# Mutating a nanobody against ribosomal protein uS15

The target was small ribosomal subunit protein uS15: MALETSKKQEVAAKYRKHEKDTGNTEVQVALLTERIKYLTEHSKQNPKDHHSRRGLLMLVGKRKRLLDYLRRKNFDRYQQLVNELELRK

The starting binder was a nanobody (VHH): QVQLQESGGGLVQAGGSLRLSCAASERLISLISNGWYRQAPGKEREFVATITSSGITFYADSVKGRFTISRDNAKNTVYLQMNSLKPEDTAVYYCAAEVLSRGRFLLYWGQGTQVTVSS

In silico complex, binder last:
């Protein structure tokens, strides 16, 4: 009895968090894009800083996974975000 | 070290407007991004709006169309214009800034300013 109620609350909480992640996903991609720009310039100026280079690769990977997620969940927002980040140069 | 000081909070009727300011101790062009977050009693701090160093802005869905983030580089100040305020917007609003220092990302927070929206 109590376990069934607790399981229902866990599923509902998980579902609510998942829906909020769509908005957070766009923000995370935008912030990752700015971080990638800064680390790319840092790595060009500091080629022996292997720690920051490793960090850059991790950010690129994270952004790719978030973009793949956004494409599956909301293709229109994915297209808008990709165009906005590419066209704002 | 970046120090951030918020101002402009207060008590306002639902449907009203407030403008928050965040003064930074460093030049804004040195920051990767500036953002606003908020925290209501008993809840986790949540994202409100951010402006990147390249001028791209993003908003939480709950504030889109009502809130506008902007900055004035000459004054080292970021603004959050809040229109059509709702009781649900009641929270402590925090300014945040992100920098890259020696290959690491650092995040700095202000002290917060209270916004209270009465019905």

The site lay mainly on the target's helices, where charged E34 and R35 sat among Y38 and the aliphatic V27, A30, L39, L59 and L81. All three binder CDR loops made contact, as did part of the framework. Numbering is sequential along each chain and follows no antibody scheme.

All structures and outcomes here were computed, not measured. Each step mutated the best design so far, called the parent.

## 1. G103F

Binder G103, in CDR3, grazed target L39, H42, D49 and S52. Relative to the parent, G103F was predicted to disfavor complex formation and was dropped. No reliable pose emerged, perhaps because a phenyl ring needed more room than glycine left.

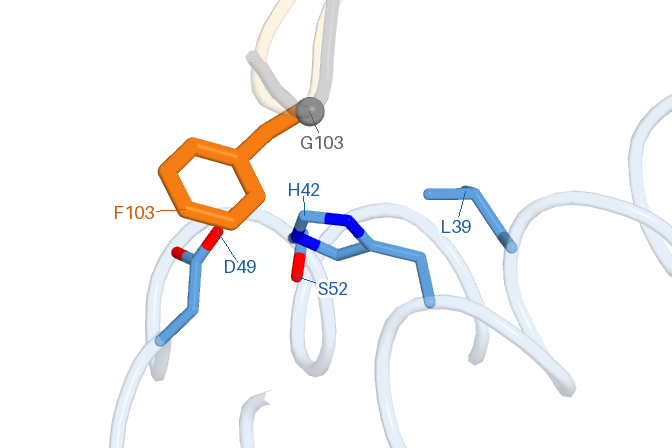
G103F overlaid on the parent's pose, with the old residue gray, the new orange, and target L39, H42, D49 and S52 blue. Each close-up shows one of several predicted models, with close polar atoms joined by dashes; a bond that most other predictions lack is treated as absent in the text.

## 2. S54Y

Binder S54, in CDR2, lightly touched target E34 and K37. The S54Y variant was expected to bind more weakly than the parent and was set aside. Its placement was uncertain, but tyrosine may have been too bulky here.

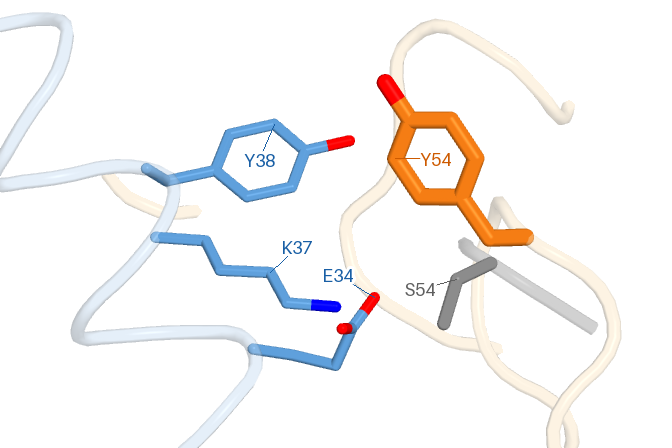
S54Y on the parent's pose, beside target E34, K37 and Y38.

## 3. I56L

Binder I56, in CDR2, brushed target E84 and L85. Carrying I56L, the binder was predicted to attach more firmly, and it became the parent. The pose shifted and L56 made no consistent target contact, so the contacts did not explain the gain.

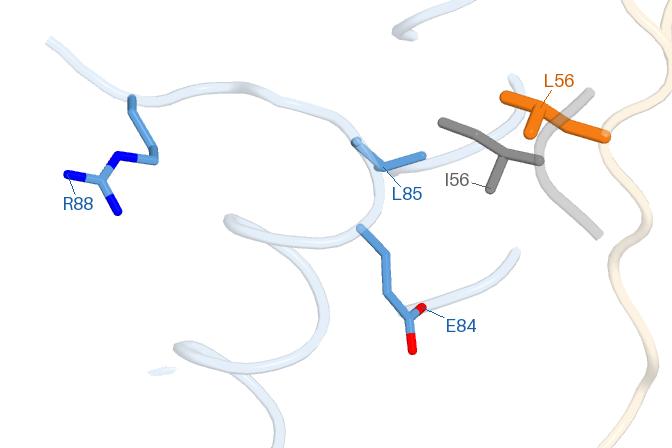
I56L with target E84, L85 and R88.

## 4. R104G/F105L

In binder CDR3, R104 grazed target H51, while F105 lay against target R35, L39 and L59. Modelled in complex, R104G/F105L seemed a far weaker binder than the parent and was discarded. No dependable pose remained. Lost aromatic packing or a more flexible loop could have been responsible.

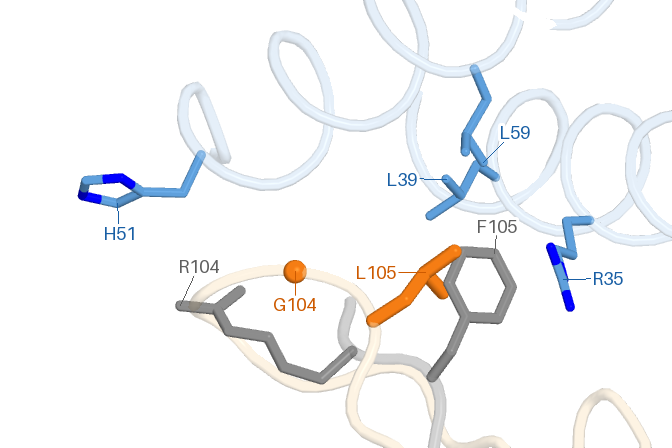
R104G/F105L with target R35, L39, H51 and L59.

## 5. I29V/T52K

Binder I29, in CDR1, skimmed target Y38, and binder T52, in CDR2, rested on target E34. I29V/T52K was predicted to strongly disfavor complex formation, so the parent stayed. The variant could not be placed reliably. Although lysine complements glutamate in charge, its length may have suited this close contact poorly. Neither mutation was tested alone.

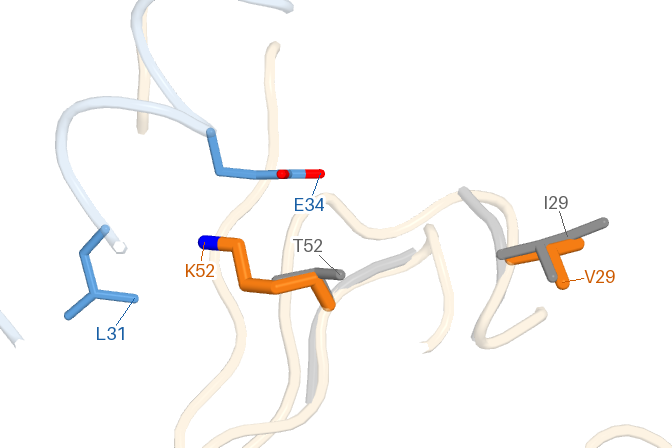
I29V/T52K on the parent's pose, with target L31 and E34.

## 6. R102G

Binder R102, in CDR3, made only glancing contact with target H42 and D49. The R102G variant was expected to bind about as tightly as the parent, which was retained. Glycine grazed the same residues, suggesting that the arginine side chain had contributed little.

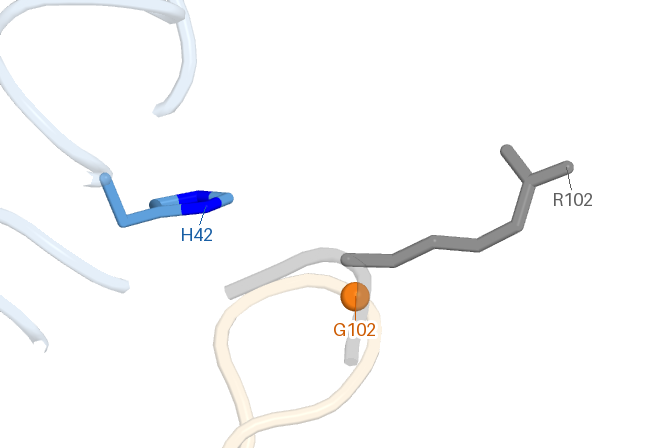
R102G with target H42.

## 7. I32L/F105L

Binder I32, in CDR1, sat against target E34 and Y38, and binder F105 against target R35, L39 and L59. With I32L/F105L, the binder was predicted to attach far less firmly, and the pair was dropped. No trustworthy pose emerged. Both positions stayed hydrophobic, so shape probably mattered at one or both.

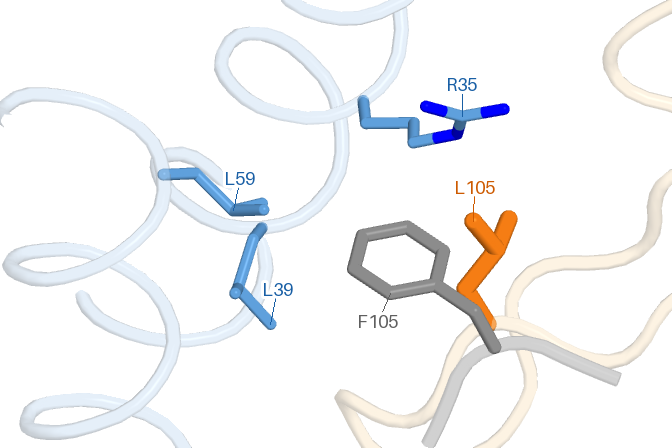
F105L on the parent's pose, with target R35, L39 and L59.

## 8. T50W/F105D

Binder T50, in CDR2, just reached target L31, while binder F105 covered target R35, L39 and L59. The modelled T50W/F105D variant seemed a far weaker binder and was rejected. Its pose was unresolved. Tryptophan may have crowded the interface, and aspartate would have been costly to bury against leucines, even with an arginine nearby.

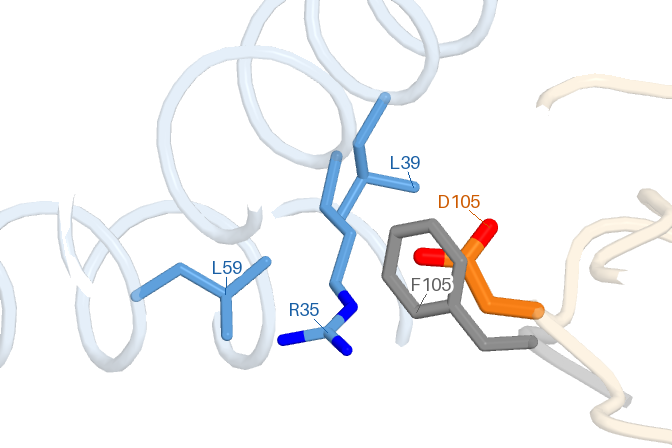
F105D on the parent's pose, with target R35, L39 and L59.

## 9. S30R/N34E

Neither S30 nor N34, in binder CDR1, had a consistent target contact. Relative to the parent, S30R/N34E was predicted to favor complex formation, and both mutations were carried forward.

In a shifted pose, binder R30 lay against target Y38, while the binder's new E34 found no steady partner. Binder F47 gained contact with target T22, binder L100 lost its packing against target H42, and binder E44 approached the like-charged target D21. Arginine packs well on aromatic rings, which may have helped, but neither mutation was isolated.

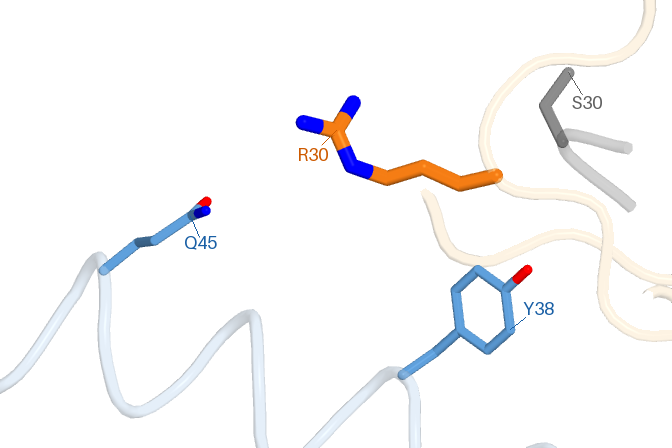
S30R with target Y38 and Q45, the earlier binder overlaid on the new pose.

## 10. E98Q

Binder E98, in CDR3, lay against target R35 and formed a salt bridge with it. The E98Q variant was expected to bind far more weakly than the parent and was discarded. The pose moved, Q98 only grazed R35, and binder F47 left target T22. Glutamine is close to glutamate in size, so the lost charge was the likely cause.

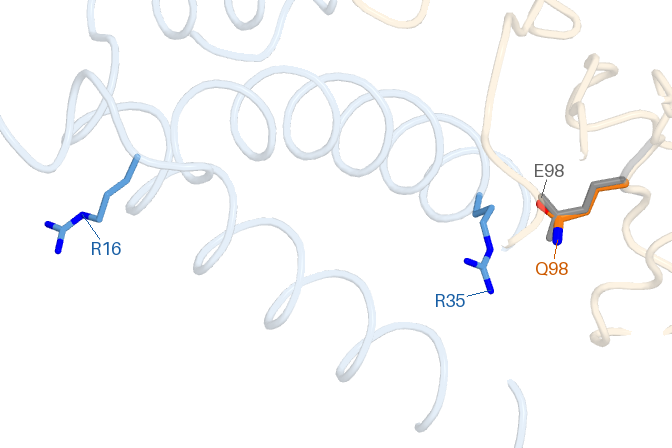
E98Q with target R16 and R35.

## 11. E98W

The parent still paired binder E98 with target R35. Carrying E98W, the binder was predicted to attach far less firmly, so glutamate stayed. No reliable pose was found. Tryptophan can stack with arginine, but that apparently could not replace the salt bridge.

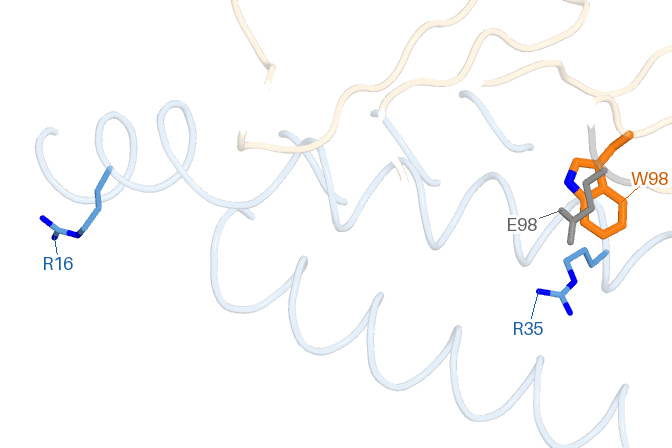
E98W with target R16 and R35.

## 12. R104Y

In this parent, binder R104 rested on target K8. Modelled in complex, R104Y seemed a weaker binder and was not kept. Y104 lay against target H51 instead, and binder K64 moved away from the like-charged target R77. Neither change clearly explained the loss.

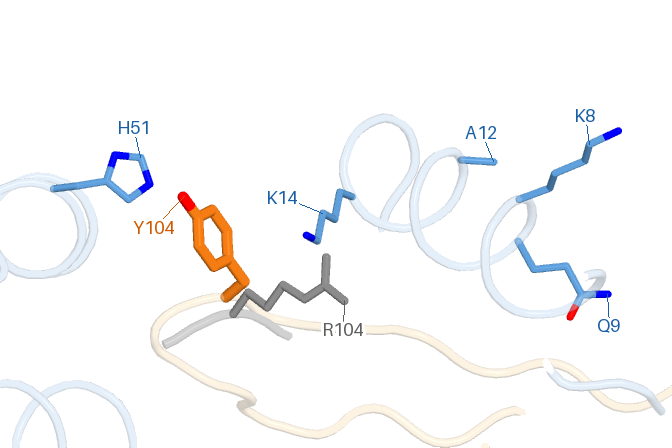
R104Y with target K8, Q9, A12, K14 and H51.

## 13. I29S/V99L

Binder I29, in CDR1, and V99, in CDR3, had no persistent target contacts. I29S/V99L was predicted to disfavor complex formation, and the parent stood. In a shifted pose, S29 brushed target Y38, L99 had no steady partner, and binder I32 lost its packing against target R35. The original residues may have helped to shape the loops.

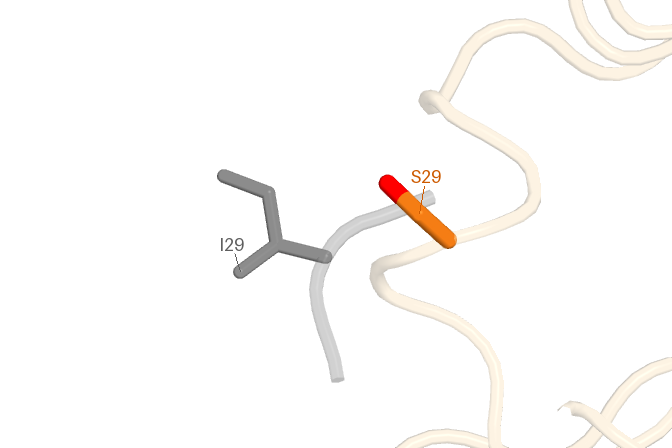
I29S, with the earlier binder overlaid on the new pose.

## 14. I32V

Binder I32 nestled against target E34, R35 and Y38. The I32V variant was expected to bind more weakly than the parent and was dropped. The pose shifted, and valine kept the first two contacts but lost Y38. Isoleucine's extra carbon probably provided the reach to span all three.

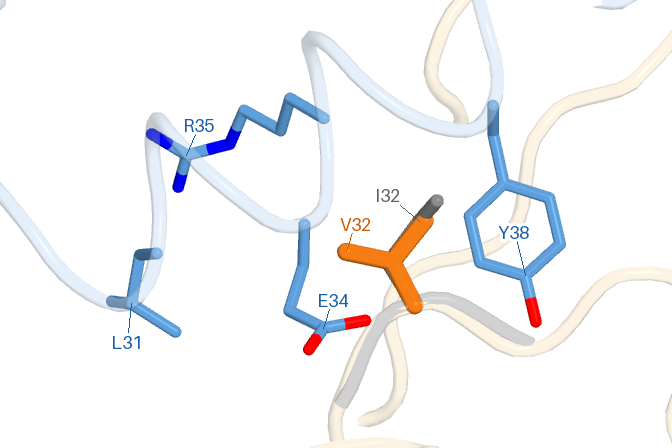
I32V with target L31, E34, R35 and Y38.

## 15. E98D/R102S

Binder E98 paired with target R35, and binder R102 grazed target H42. With E98D/R102S, the binder was predicted to attach less firmly, and neither mutation was kept.

D98 preserved the salt bridge but no longer packed against R35. As the pose moved, binder T50 met target L31, binder F47 left target T22, and binder S53 lost its hydrogen bond to target E34. The shorter acid may have pulled the binder out of register, although R102S could also have contributed.

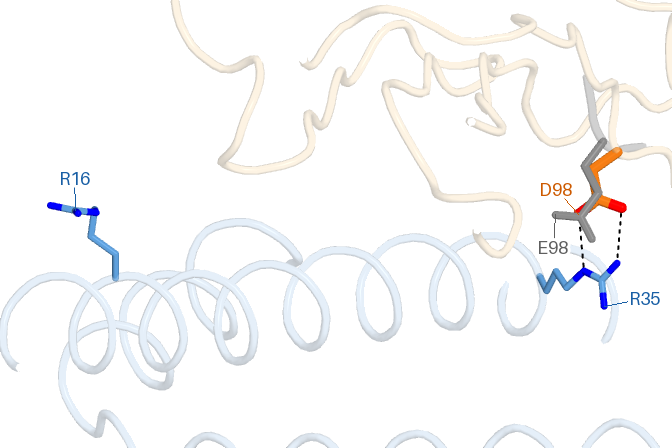
E98D with target R16 and R35.

## 16. S53G/R102G

Binder S53, in CDR2, hydrogen-bonded to target E34 and Y38 and leaned on Y38, while binder R102 brushed target H42. The modelled S53G/R102G variant seemed a stronger binder and became the parent.

G53 only grazed target E34, and G102 still brushed H42. In the shifted pose, binder E44 drew away from target D21, and binder E98 kept its salt bridge to target R35 but lost its packing there. Glycine may have let CDR2 settle differently, with binder S54 hydrogen-bonding to target E34. R102G alone had been neutral in an earlier parent, which hinted at S53G without isolating it.

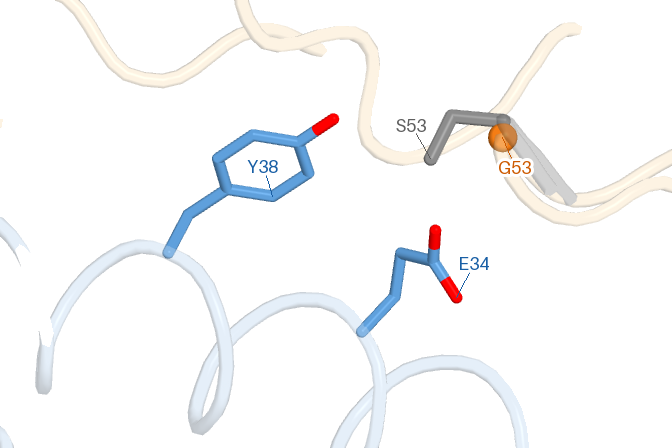
S53G with target E34 and Y38.

## 17. I32L/G53S

Binder I32 contacted target E34, R35 and Y38, and binder G53 skimmed that same glutamate. Relative to the parent, I32L/G53S was predicted to strongly disfavor complex formation and was rejected.

L32 kept all three partners, S53 regained both hydrogen bonds, and the backbone of binder L31 bonded to target Y38. However, the pose shifted, binder S54 lost its backbone bond to target E34, and binder F58 left target V27. The added bonds apparently did not compensate for a poorer overall fit.

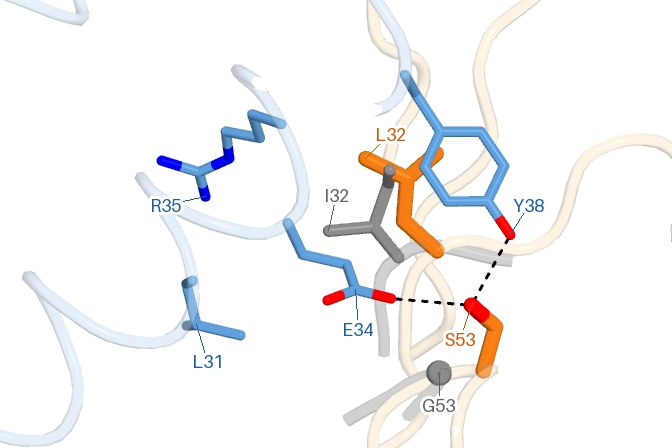
I32L/G53S with target L31, E34, R35 and Y38.

## 18. R30F/G53H

Binder R30 rested on target Y38, and binder G53 lightly touched target E34. The R30F/G53H variant was expected to bind far more weakly than the parent and was discarded. In an altered pose, both new rings lay against Y38, and H53 also hydrogen-bonded to it. These contacts did not explain the loss, though crowding was possible.

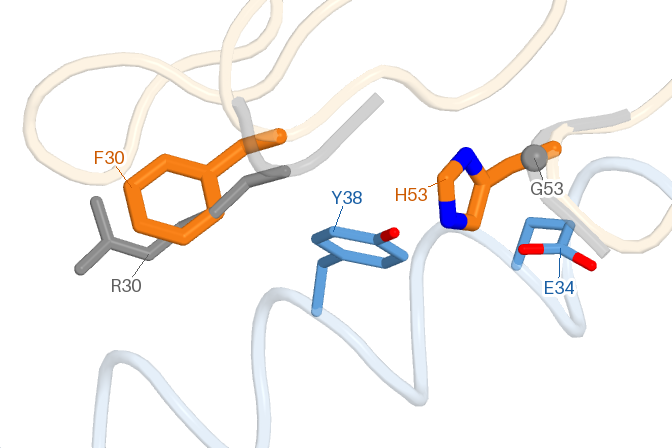
R30F/G53H with target E34 and Y38.

## 19. G53S/F105L

Binder G53 grazed target E34, and binder F105 spanned target R35, L39 and L59. Carrying G53S/F105L, the binder was predicted to attach less firmly, so the parent was retained.

L105 reached only R35. The pose shifted, with the same hydrogen bonds gained and lost as in step 17. Binder E98 regained packing against target R35, but binder R30 and F58 left target Y38 and V27, respectively. Both the uncovered leucines and the rearranged CDR2 contacts may have contributed.

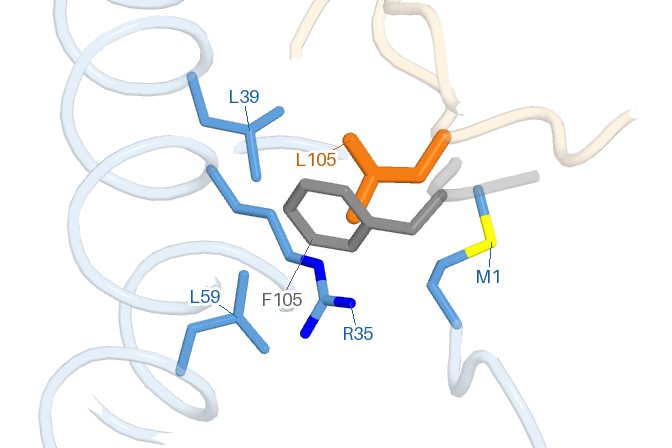
F105L with target M1, R35, L39 and L59.

## What the predictions favored

The best design came from step 16: QVQLQESGGGLVQAGGSLRLSCAASERLIRLISEGWYRQAPGKEREFVATITGSGLTFYADSVKGRFTISRDNAKNTVYLQMNSLKPEDTAVYYCAAEVLSGGRFLLYWGQGTQVTVSS

It carried S30R/N34E/S53G/I56L/R102G and was predicted to bind far better than the starting nanobody, with moderate confidence in the modelled interface.

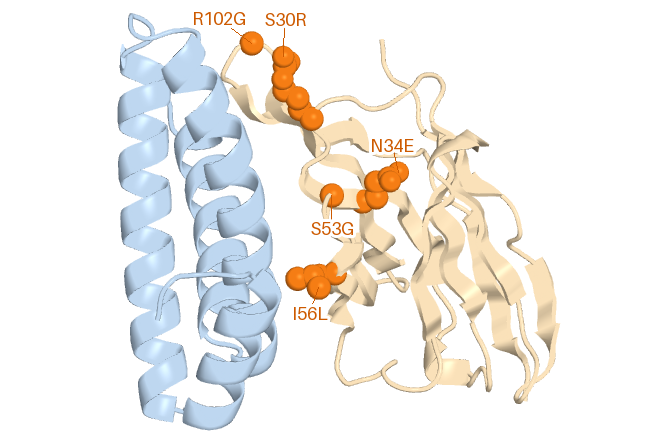
The final complex, with the target pale blue, the binder pale orange and side chains that differ from the start as orange spheres.

The predictions favored a binder centered on target E34, R35 and Y38 and the neighboring leucines. At binder position 98, they favored glutamate for its salt bridge to target R35. At 32, isoleucine spanned all three central residues. At 105, phenylalanine reached target L39 and L59, and every variant replacing it fared worse, although each carried a second mutation.

Around this core, binder R30 and L100 lay against target Y38, with L100 also covering target L39. In CDR2, the preferred arrangement combined glycine at 53, a small hydrogen-bonding serine at 54, leucine at 56 against target E84 and L85, and phenylalanine at 58 across target E26, V27, A30 and L81. Binder position 102 needed no side chain.

The predictions argued against neutralizing binder E98, shortening I32, or introducing the aromatic residues tried at 54, 103 and 104. They also disfavored variants that gained hydrogen bonds at position 53 while disturbing the surrounding fit.